# Changing an antibody's contacts with a glutaredoxin family protein

The target was a glutaredoxin family protein from a Lentisphaerota bacterium, and the sequence used may be one domain of it.

Target sequence: MTWQDLSRHRLVVYSTTWCPDCHRLKRVFQGRGVAFTEIDIDADAAAAERLQKATGRTAIPFVQIDDAGMIRGWHEGEPGRFSETRFLEEAEALLKGVGKA

The site took in the loop from T16 to C19, the helix bearing P20 and D21, and nearby residues including D40, D42, T58 to I60, and W74. The binder was an antibody Fv.

Starting design: VH: DVQLQESGPSLVKPSQTLSLTCSVTGDSRNSLLWSWIRKFPGNRLEYMGYVFYSGTTVYNPSLKSRISITRDTSKNQYYLDLNSVTTEDTATYYCANGPERYWGQGTLVTVSA VL: DIVLTQSPATLSVTPGNSVSLSCRASQSIGSYLHWYQQKSHESPRLLIKYASTRVSGIPSRFSGSGSGTDFTLSINSVETEDFGMYFCQQIGDLLFTFGGGTKLEIK

Predicted structure:
Amino acid sequence: MTWQDLSRHRLVVYSTTWCPDCHRLKRVFQGRGVAFTEIDIDADAAAAERLQKATGRTAIPFVQIDDAGMIRGWHEGEPGRFSETRFLEEAEALLKGVGKA
Amino acid sequence: DVQLQESGPSLVKPSQTLSLTCSVTGDSRNSLLWSWIRKFPGNRLEYMGYVFYSGTTVYNPSLKSRISITRDTSKNQYYLDLNSVTTEDTATYYCANGPERYWGQGTLVTVSA
Amino acid sequence: DIVLTQSPATLSVTPGNSVSLSCRASQSIGSYLHWYQQKSHESPRLLIKYASTRVSGIPSRFSGSGSGTDFTLSINSVETEDFGMYFCQQIGDLLFTFGGGTKLEIK
């Protein structure tokens, strides 16, 4: 899956203004020309509940792709706690794996 | 709800490292941001910095490279290390969680020879 | 850094009267501003989040307004338990900052 492939989907970023990982993810999307909408879970309690129900936690950022579900917008380890390659692999797995489990 | 409690020395000599611990209890499942704030004599608050859920840190530039905030998730604790202290670092130190919804009691740290 | 300027530095009020406290940001922060009260020998208490949302358990005499750069905390019919320090905090950037505070004292 490429960034161009991902950009054809409807992306919703669950985030908040004080989240440094959210700022980094948004900068990556902007630098790759990927459009998204943003929901601030600290300002929108209903969105925070949707995130909790969908993921089992309120950790952020999460990215909803179409109606297929959500993937995390961070990764553990160095460098930088985010891998573009792993993110795209997880996005592809979500889009391909829906309905198989 | 989340409860926070600072612990550490109340007196530190100049040039030493100030080390504080914040112990966190209660339901911290929604806690994403683990911060240190201090209040100087004269009631001025300074946001020192935080560690985020992922381990990402953000520090006040006024503290330069003197500050380190770290976390031990297995102990439900996080820590402040402030190197090379001077008398100007005398303050009440608070740990806080979230964009400061929950605060510890505060601990007064005096830097004196 | 985003600088928050609070005014007045000290405000004397007779209980029962109403007051307004000002916080001005050096650049637009939208509605990403919190208000705190700190009484003597206590930890700060969050009163208002996101400029205008009162935190559960905070008396209705407290209210917040404003957006962008100009923000106001209003206290209607001040009570004797309201005196102490009031701070604004911005969370519109990754490094949060506090205003210098307003001391509310009983006239």

Antibody residues are marked VH or VL, and unmarked residues belong to the target. Numbering is sequential along each chain. All structures and outcomes were computed, and nothing was measured in a lab.

## 1. VH F52→Q + VH Y53→F

VH F52 lay against W18, C19, P20 and D21, while VH Y53 rested on A59 and W74. Carrying these changes, the modelled complex appeared less stable than the starting one.

The candidate could not be placed reliably on the target. Replacing a broad aromatic face with polar glutamine was a plausible cause, although neither change was tested alone.

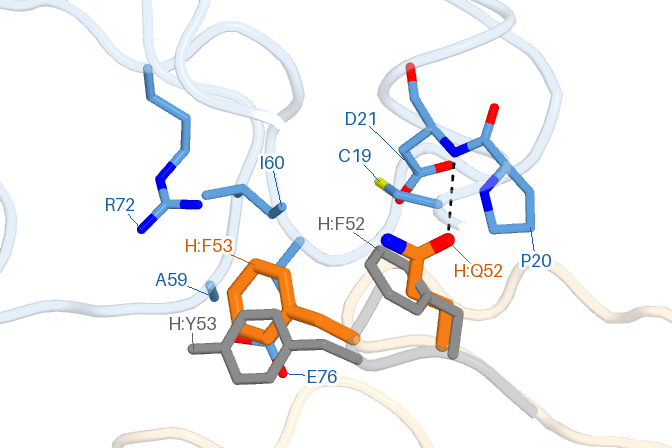
VH F52→Q + VH Y53→F near target C19, P20, D21 and A59, with old side chains gray, new ones orange and target residues blue. The close-ups each come from a single predicted structure, whose polar contacts are dashed; the description keeps to bonds found in a majority of the models.

## 2. VH F52→W + VH V58→T

VH F52 covered W18 to D21, and VH V58 leaned on P20. The predicted interaction lost strength against the starting design.

VH W52 still covered W18 to P20, reached I60 and hydrogen-bonded to D21, but VH T58 only grazed P20. The larger ring may have fitted less comfortably, or proline may have preferred valine's wholly nonpolar surface.

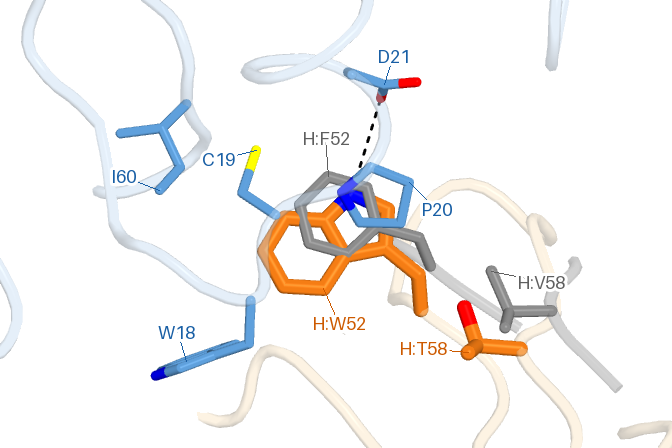
VH F52→W + VH V58→T with target W18 to D21 and I60.

## 3. VH Y53→G + VH S54→T

VH Y53 sat on A59 and W74, and VH S54 hydrogen-bonded to D21. In the prediction, this candidate behaved as a severely compromised binder.

No dependable binding arrangement emerged. Threonine retains a hydroxyl, whereas glycine removes the whole ring and loosens the backbone, making glycine the likelier cause.

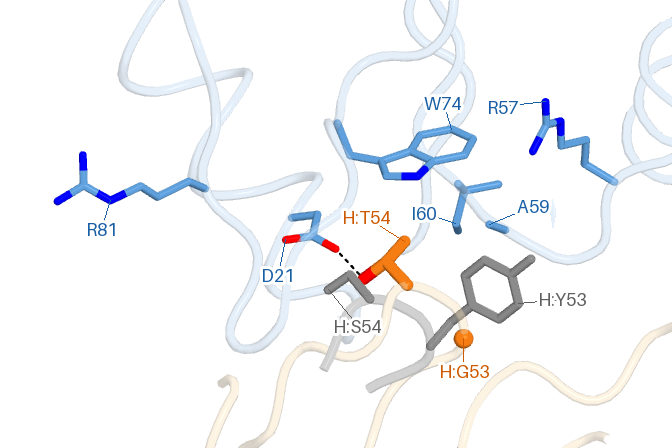
VH Y53→G + VH S54→T with target D21, A59 and W74.

## 4. VH Y50→F + VH G55→D

VH Y50 pressed against P20, and the backbone of VH G55 hydrogen-bonded to R81. With these changes, computed binding came out far weaker than at the start.

The new contacts were too uncertain to read. The tyrosine hydroxyl may have mattered, or the loop may have needed a backbone shape that glycine adopts most easily.

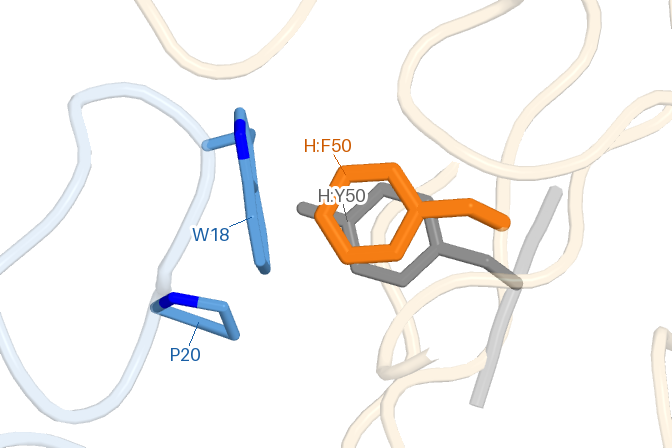
VH Y50→F with target W18 and P20.

## 5. VH Y50→W + VH Y53→V

VH Y50 touched P20, while VH Y53 covered A59 and W74. Carrying this pair, the modelled complex appeared much less stable than the starting one.

Its geometry remained unresolved. Tryptophan might have crowded P20, and valine, though hydrophobic, might have been too short to replace a ring.

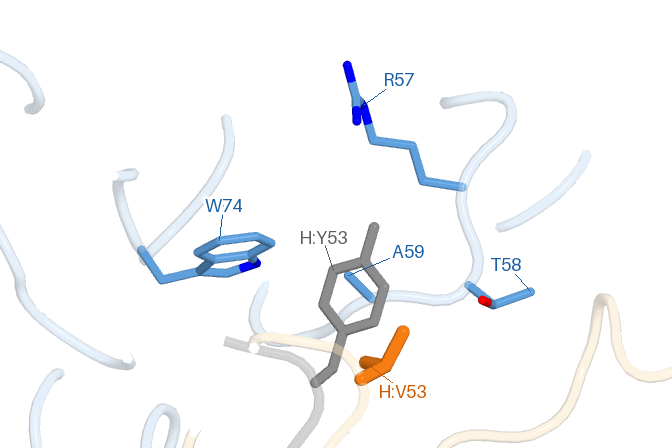
VH Y53→V with target R57 to A59 and W74.

## 6. VH F52→T + VH R101→K

VH F52 spanned W18 to D21, whereas VH R101 had no consistent target partner. The predicted interaction lost a great deal of strength against the starting design.

There was no trustworthy placement to inspect. Since lysine preserved the positive charge, suspicion fell on exchanging phenylalanine for the much smaller threonine.

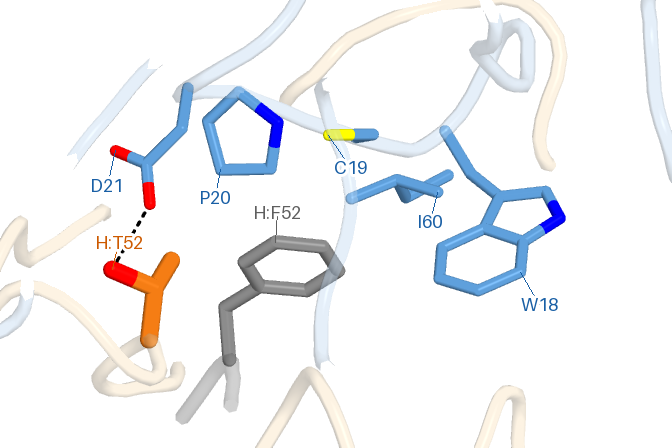
VH F52→T with target W18 to D21 and I60.

## 7. VH N30→G + VH T56→S

VH N30 hydrogen-bonded to T58. VH T56 touched P20 and hydrogen-bonded to D21. The candidate was predicted to be a poorer binder than the starting design.

VH S56 preserved threonine's contacts, but VH G30 scarcely reached T58. Losing the side chain that bonded to T58 seemed the simplest explanation.

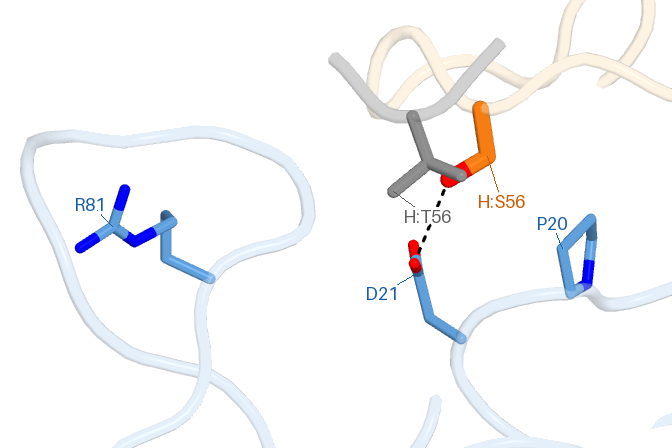
VH T56→S with target P20, D21 and R81.

## 8. VH L32→G + VH G55→D

VH L32 nestled against W18 and I60, and VH G55 made a backbone hydrogen bond to R81. With both replaced, predicted binding came out much weaker, so the starting design remained the best so far.

The antibody's position was uncertain. Removing leucine could have left a hydrophobic gap, but VH G55→D had also appeared in candidate 4 and could have contributed to both losses.

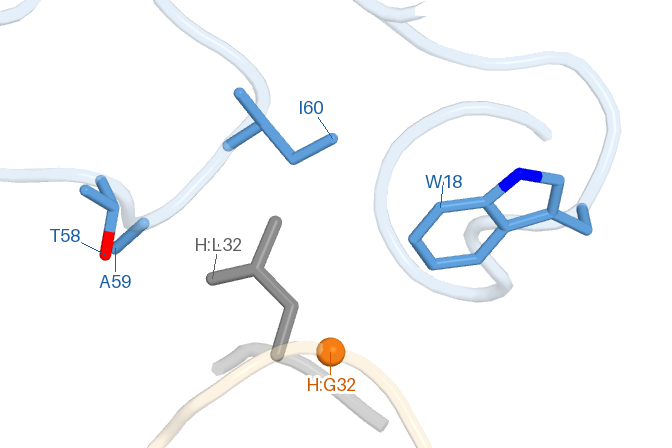
VH L32→G with target W18 and T58 to I60.

## 9. VL Y32→K + VL F96→L

VL Y32 lay on T17 and hydrogen-bonded to D40, while VL F96 met W18. Carrying these changes, the modelled complex appeared more stable than the starting one, and both were kept.

VL K32 still lay on T17 and now formed a salt bridge with D40, and VL L96 stayed against W18. Lysine probably suited this spot by offering a hydrocarbon stem to threonine and a positive tip to aspartate, though leucine may have shared the credit.

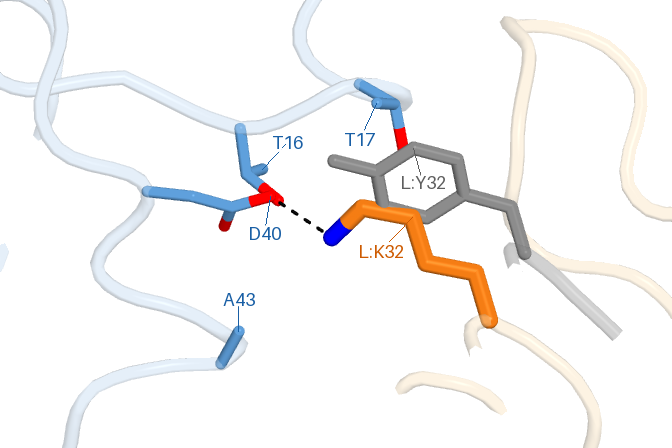
VL Y32→K with target T16, T17 and D40.

## 10. VH N30→H + VL G92→R

In the new best design, VH N30 only brushed T58, as VL G92 did T17. The predicted interaction gained strength, and both changes were carried forward.

VH H30 settled against Q52. VL R92 still made little contact with T17, and VL K32 lost its salt bridge to D40. Histidine's added packing may have helped, but the contacts did not fully explain the gain.

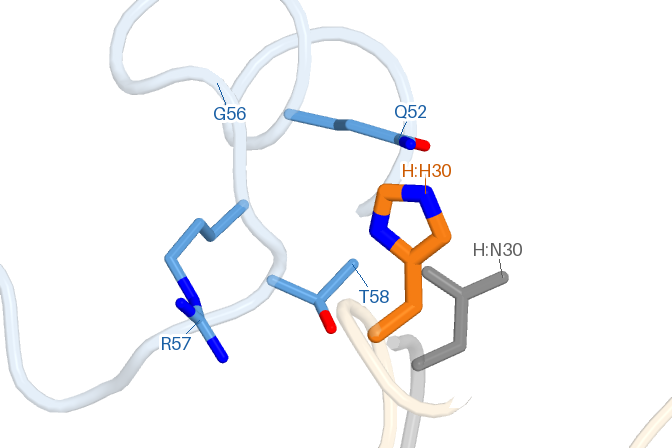
VH N30→H with target Q52, R57 and T58.

## 11. VL K32→H + VL R92→Y

VL K32 rested on T17, which VL R92 just skimmed. In the prediction, the candidate behaved as a poorer binder than the best design so far.

VL H32 kept the T17 contact and hydrogen-bonded to D40. VL Y92 lay against T17 and made backbone hydrogen bonds with T17 and W18. Elsewhere, VH H30 gained a bond to T58, but VH F52 left I60 and VL Y50 left A43. Those losses, or removing positive charge near D40 and D42, may have outweighed the new bonds.

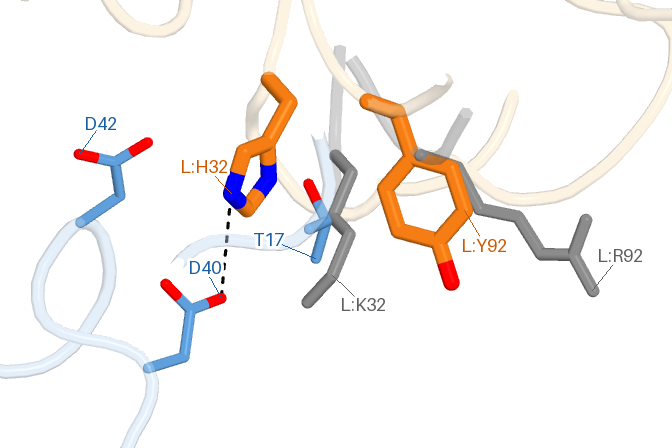
VL K32→H + VL R92→Y with target T17, D40 and D42.

## 12. VH L32→Y + VH S54→K

VH L32 contacted W18 and I60, and VH S54 hydrogen-bonded to D21. With these changes, computed binding came out far weaker than for the best design so far.

VH Y32 kept leucine's partners, touched T58 and bonded to its backbone. VH K54 formed a salt bridge with D21 and bonded to the I60 backbone, while VH T56 lost its bond to D21. The contacts hardly explained so large a drop, though the bulkier residues may have strained a close fit.

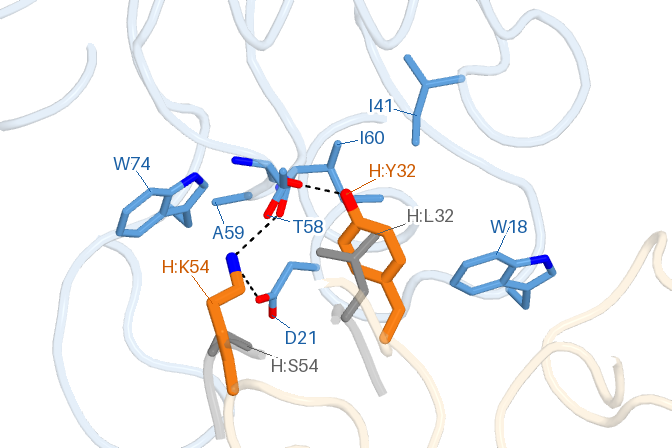
VH L32→Y + VH S54→K with target W18, D21, T58 and I60.

## 13. VH Y53→F + VH R101→G

By this stage, VH Y53 lay against R57, A59 and W74, and VH R101 formed a salt bridge with D42. Carrying these changes, the modelled complex appeared more stable than that of the best design so far, and both were kept.

VH F53 retained A59 and W74, while VH G101 had no lasting contact. VH H30 gained a hydrogen bond to T58, and VL K32 gained bonds to T16 and T17, although VH F52 left I60 and VL Y50 left A43. Trimming the side chains may have let the antibody settle better, even at the cost of a salt bridge.

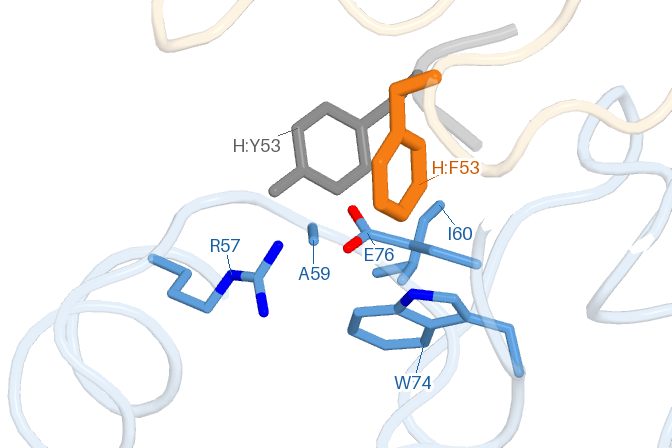
VH Y53→F with target R57, A59 and W74.

## 14. VH F53→S + VL R92→Y

VH F53 covered A59 and W74, and the VL R92 backbone now hydrogen-bonded to T17. The predicted interaction lost much of its strength against the best design so far.

VH S53 found no regular partner, and VL L96 lost contact with W18. VL Y92 engaged T17 and W18 as in candidate 11. Small, polar serine probably left the A59 and W74 patch uncovered, though tyrosine could also have carried a cost.

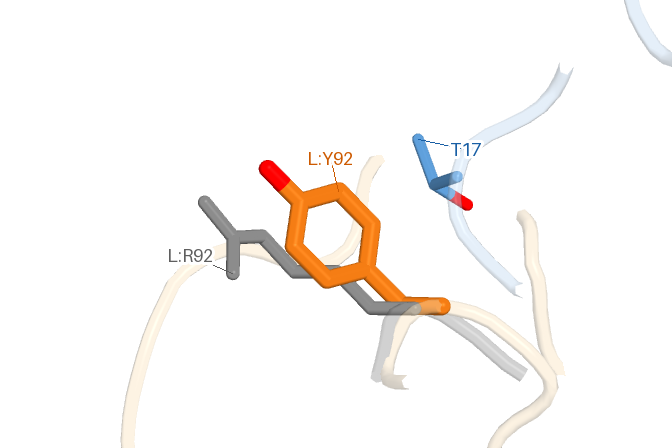
VL R92→Y with target T17.

## 15. VH S54→P + VH G55→N

VH S54 hydrogen-bonded to D21 and touched W74, while VH G55 grazed P79. This candidate was predicted to be a far poorer binder than the best design so far.

Both new residues merely brushed R81. VH Y50 parted from P20, VH F52 from D21, and VL K32 lost its bond to T16, although contacts with I60 and A43 returned. Proline lacks a hydroxyl and restricts the backbone, so introducing it while removing glycine probably reshaped the loop.

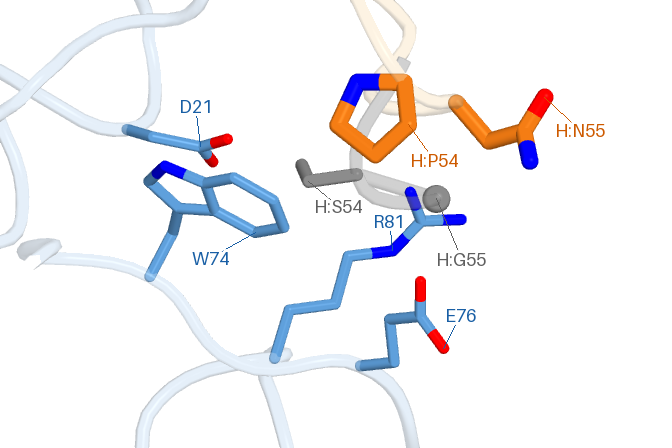
VH S54→P + VH G55→N with target D21, W74 and R81.

## 16. VH F53→Y + VL I91→T

VH F53 rested on A59 and W74, and VL I91 lightly touched T17, W18 and D42. With this pair, predicted binding came out weaker than for the best design so far.

VH Y53 kept the packing and added hydrogen bonds to W74 and the I60 backbone, while the VL T91 backbone bonded to T17. Polar groups must shed water to enter an interface, and these bonds may not have repaid that cost. A preference for phenylalanine also fitted candidate 13, but neither comparison isolated it.

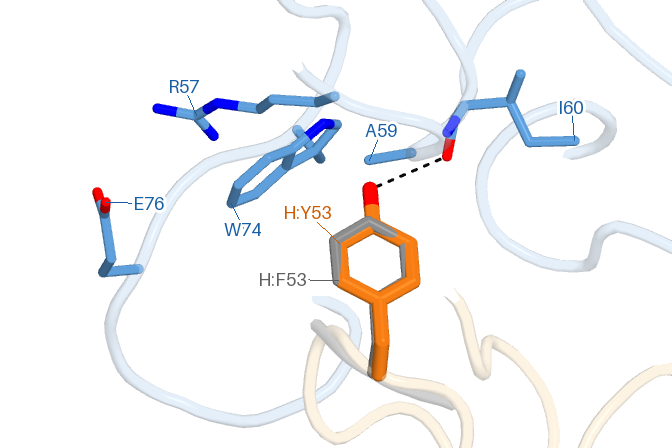
VH F53→Y with target A59, I60 and W74.

## 17. VH H30→G + VL K32→Y

VH H30 touched and hydrogen-bonded to T58. VL K32 lay on T17, bonded to T16 and T17, and again had its salt bridge with D40. Carrying these changes, the modelled complex appeared less stable than that of the best design so far.

VH G30 hardly met T58. VL Y32 stayed on T17 but offered D40 only a neutral hydrogen bond. Either loss could have mattered, consistent with candidates 7 and 9.

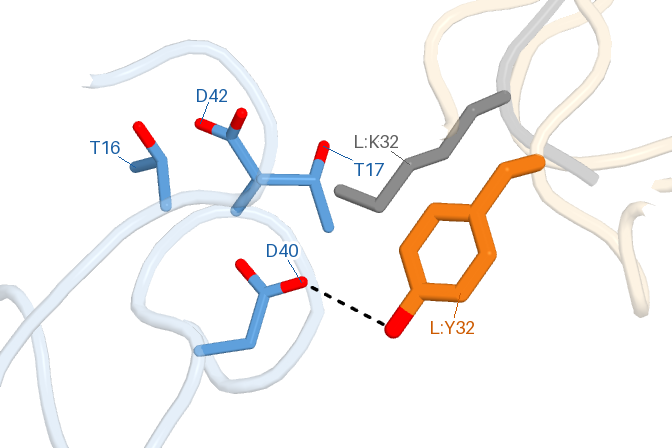
VL K32→Y with target T16, T17 and D40.

## 18. VH F53→E + VH T56→G

VH F53 sat against A59 and W74, while VH T56 touched P20 and hydrogen-bonded to D21. The predicted interaction lost strength sharply against the best design so far.

Neither new residue held on to the target, and VH H30 lost its bond to T58. Charged glutamate was probably a poor match for the nonpolar patch, and glycine offered neither threonine's methyl group nor its hydroxyl.

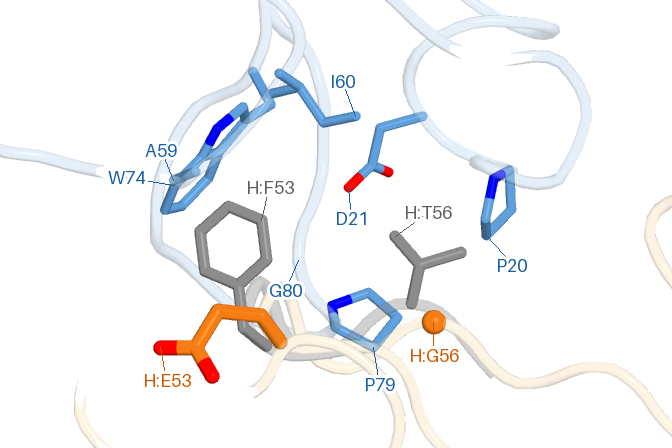
VH F53→E + VH T56→G with target P20, D21, A59 and W74.

## The final design and what the target wants

Candidate 13 was the best overall, with predicted binding far stronger than at the start. It carried VH N30→H + VH Y53→F + VH R101→G + VL Y32→K + VL G92→R + VL F96→L, and its interface was modelled with confidence.

Final design: VH: DVQLQESGPSLVKPSQTLSLTCSVTGDSRHSLLWSWIRKFPGNRLEYMGYVFFSGTTVYNPSLKSRISITRDTSKNQYYLDLNSVTTEDTATYYCANGPEGYWGQGTLVTVSA VL: DIVLTQSPATLSVTPGNSVSLSCRASQSIGSKLHWYQQKSHESPRLLIKYASTRVSGIPSRFSGSGSGTDFTLSINSVETEDFGMYFCQQIRDLLLTFGGGTKLEIK

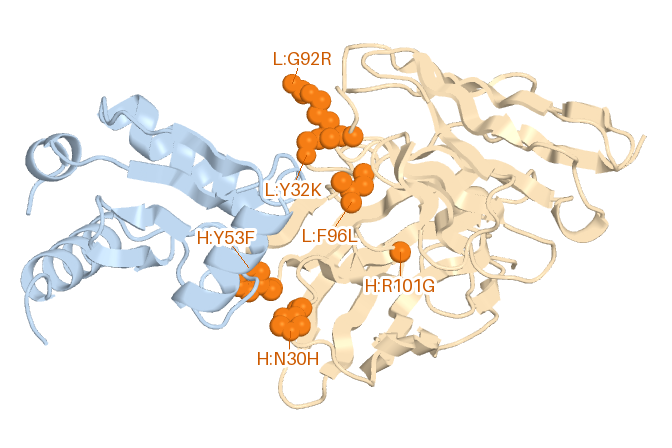
The whole final complex, with the target pale blue, the antibody pale orange and side chains that differ from the start as orange spheres.

The predictions favored a hydrophobic cover over W18 and P20. VH L32, VH L33, VH P99 and VL L96 met W18, VH Y50 and VH V58 met P20, and VH F52 and VL L94 touched both. Phenylalanine fared best at VH 52, and also at VH 53, facing A59 and W74. Beside these rings, the small hydroxyl-bearing VH S54 and VH T56 were the favored partners for D21, with flexible VH G55 between them.

Around that core, the predictions favored lysine at VL 32 for T16, T17 and D40, and histidine at VH 30 for T58. VL Y50 bonded to D42, and VL R92 reached T17 through its backbone. Because the changes came in pairs, each individual preference remained an inference.

The predictions went against candidates that removed the rings at VH 52 or VH 53, replaced VH L32, VH S54 or VH G55, or traded away the positive charge at VL 32. Extra hydrogen bonds and salt bridges did not by themselves signal stronger predicted binding, and were best judged alongside the fit of the whole interface.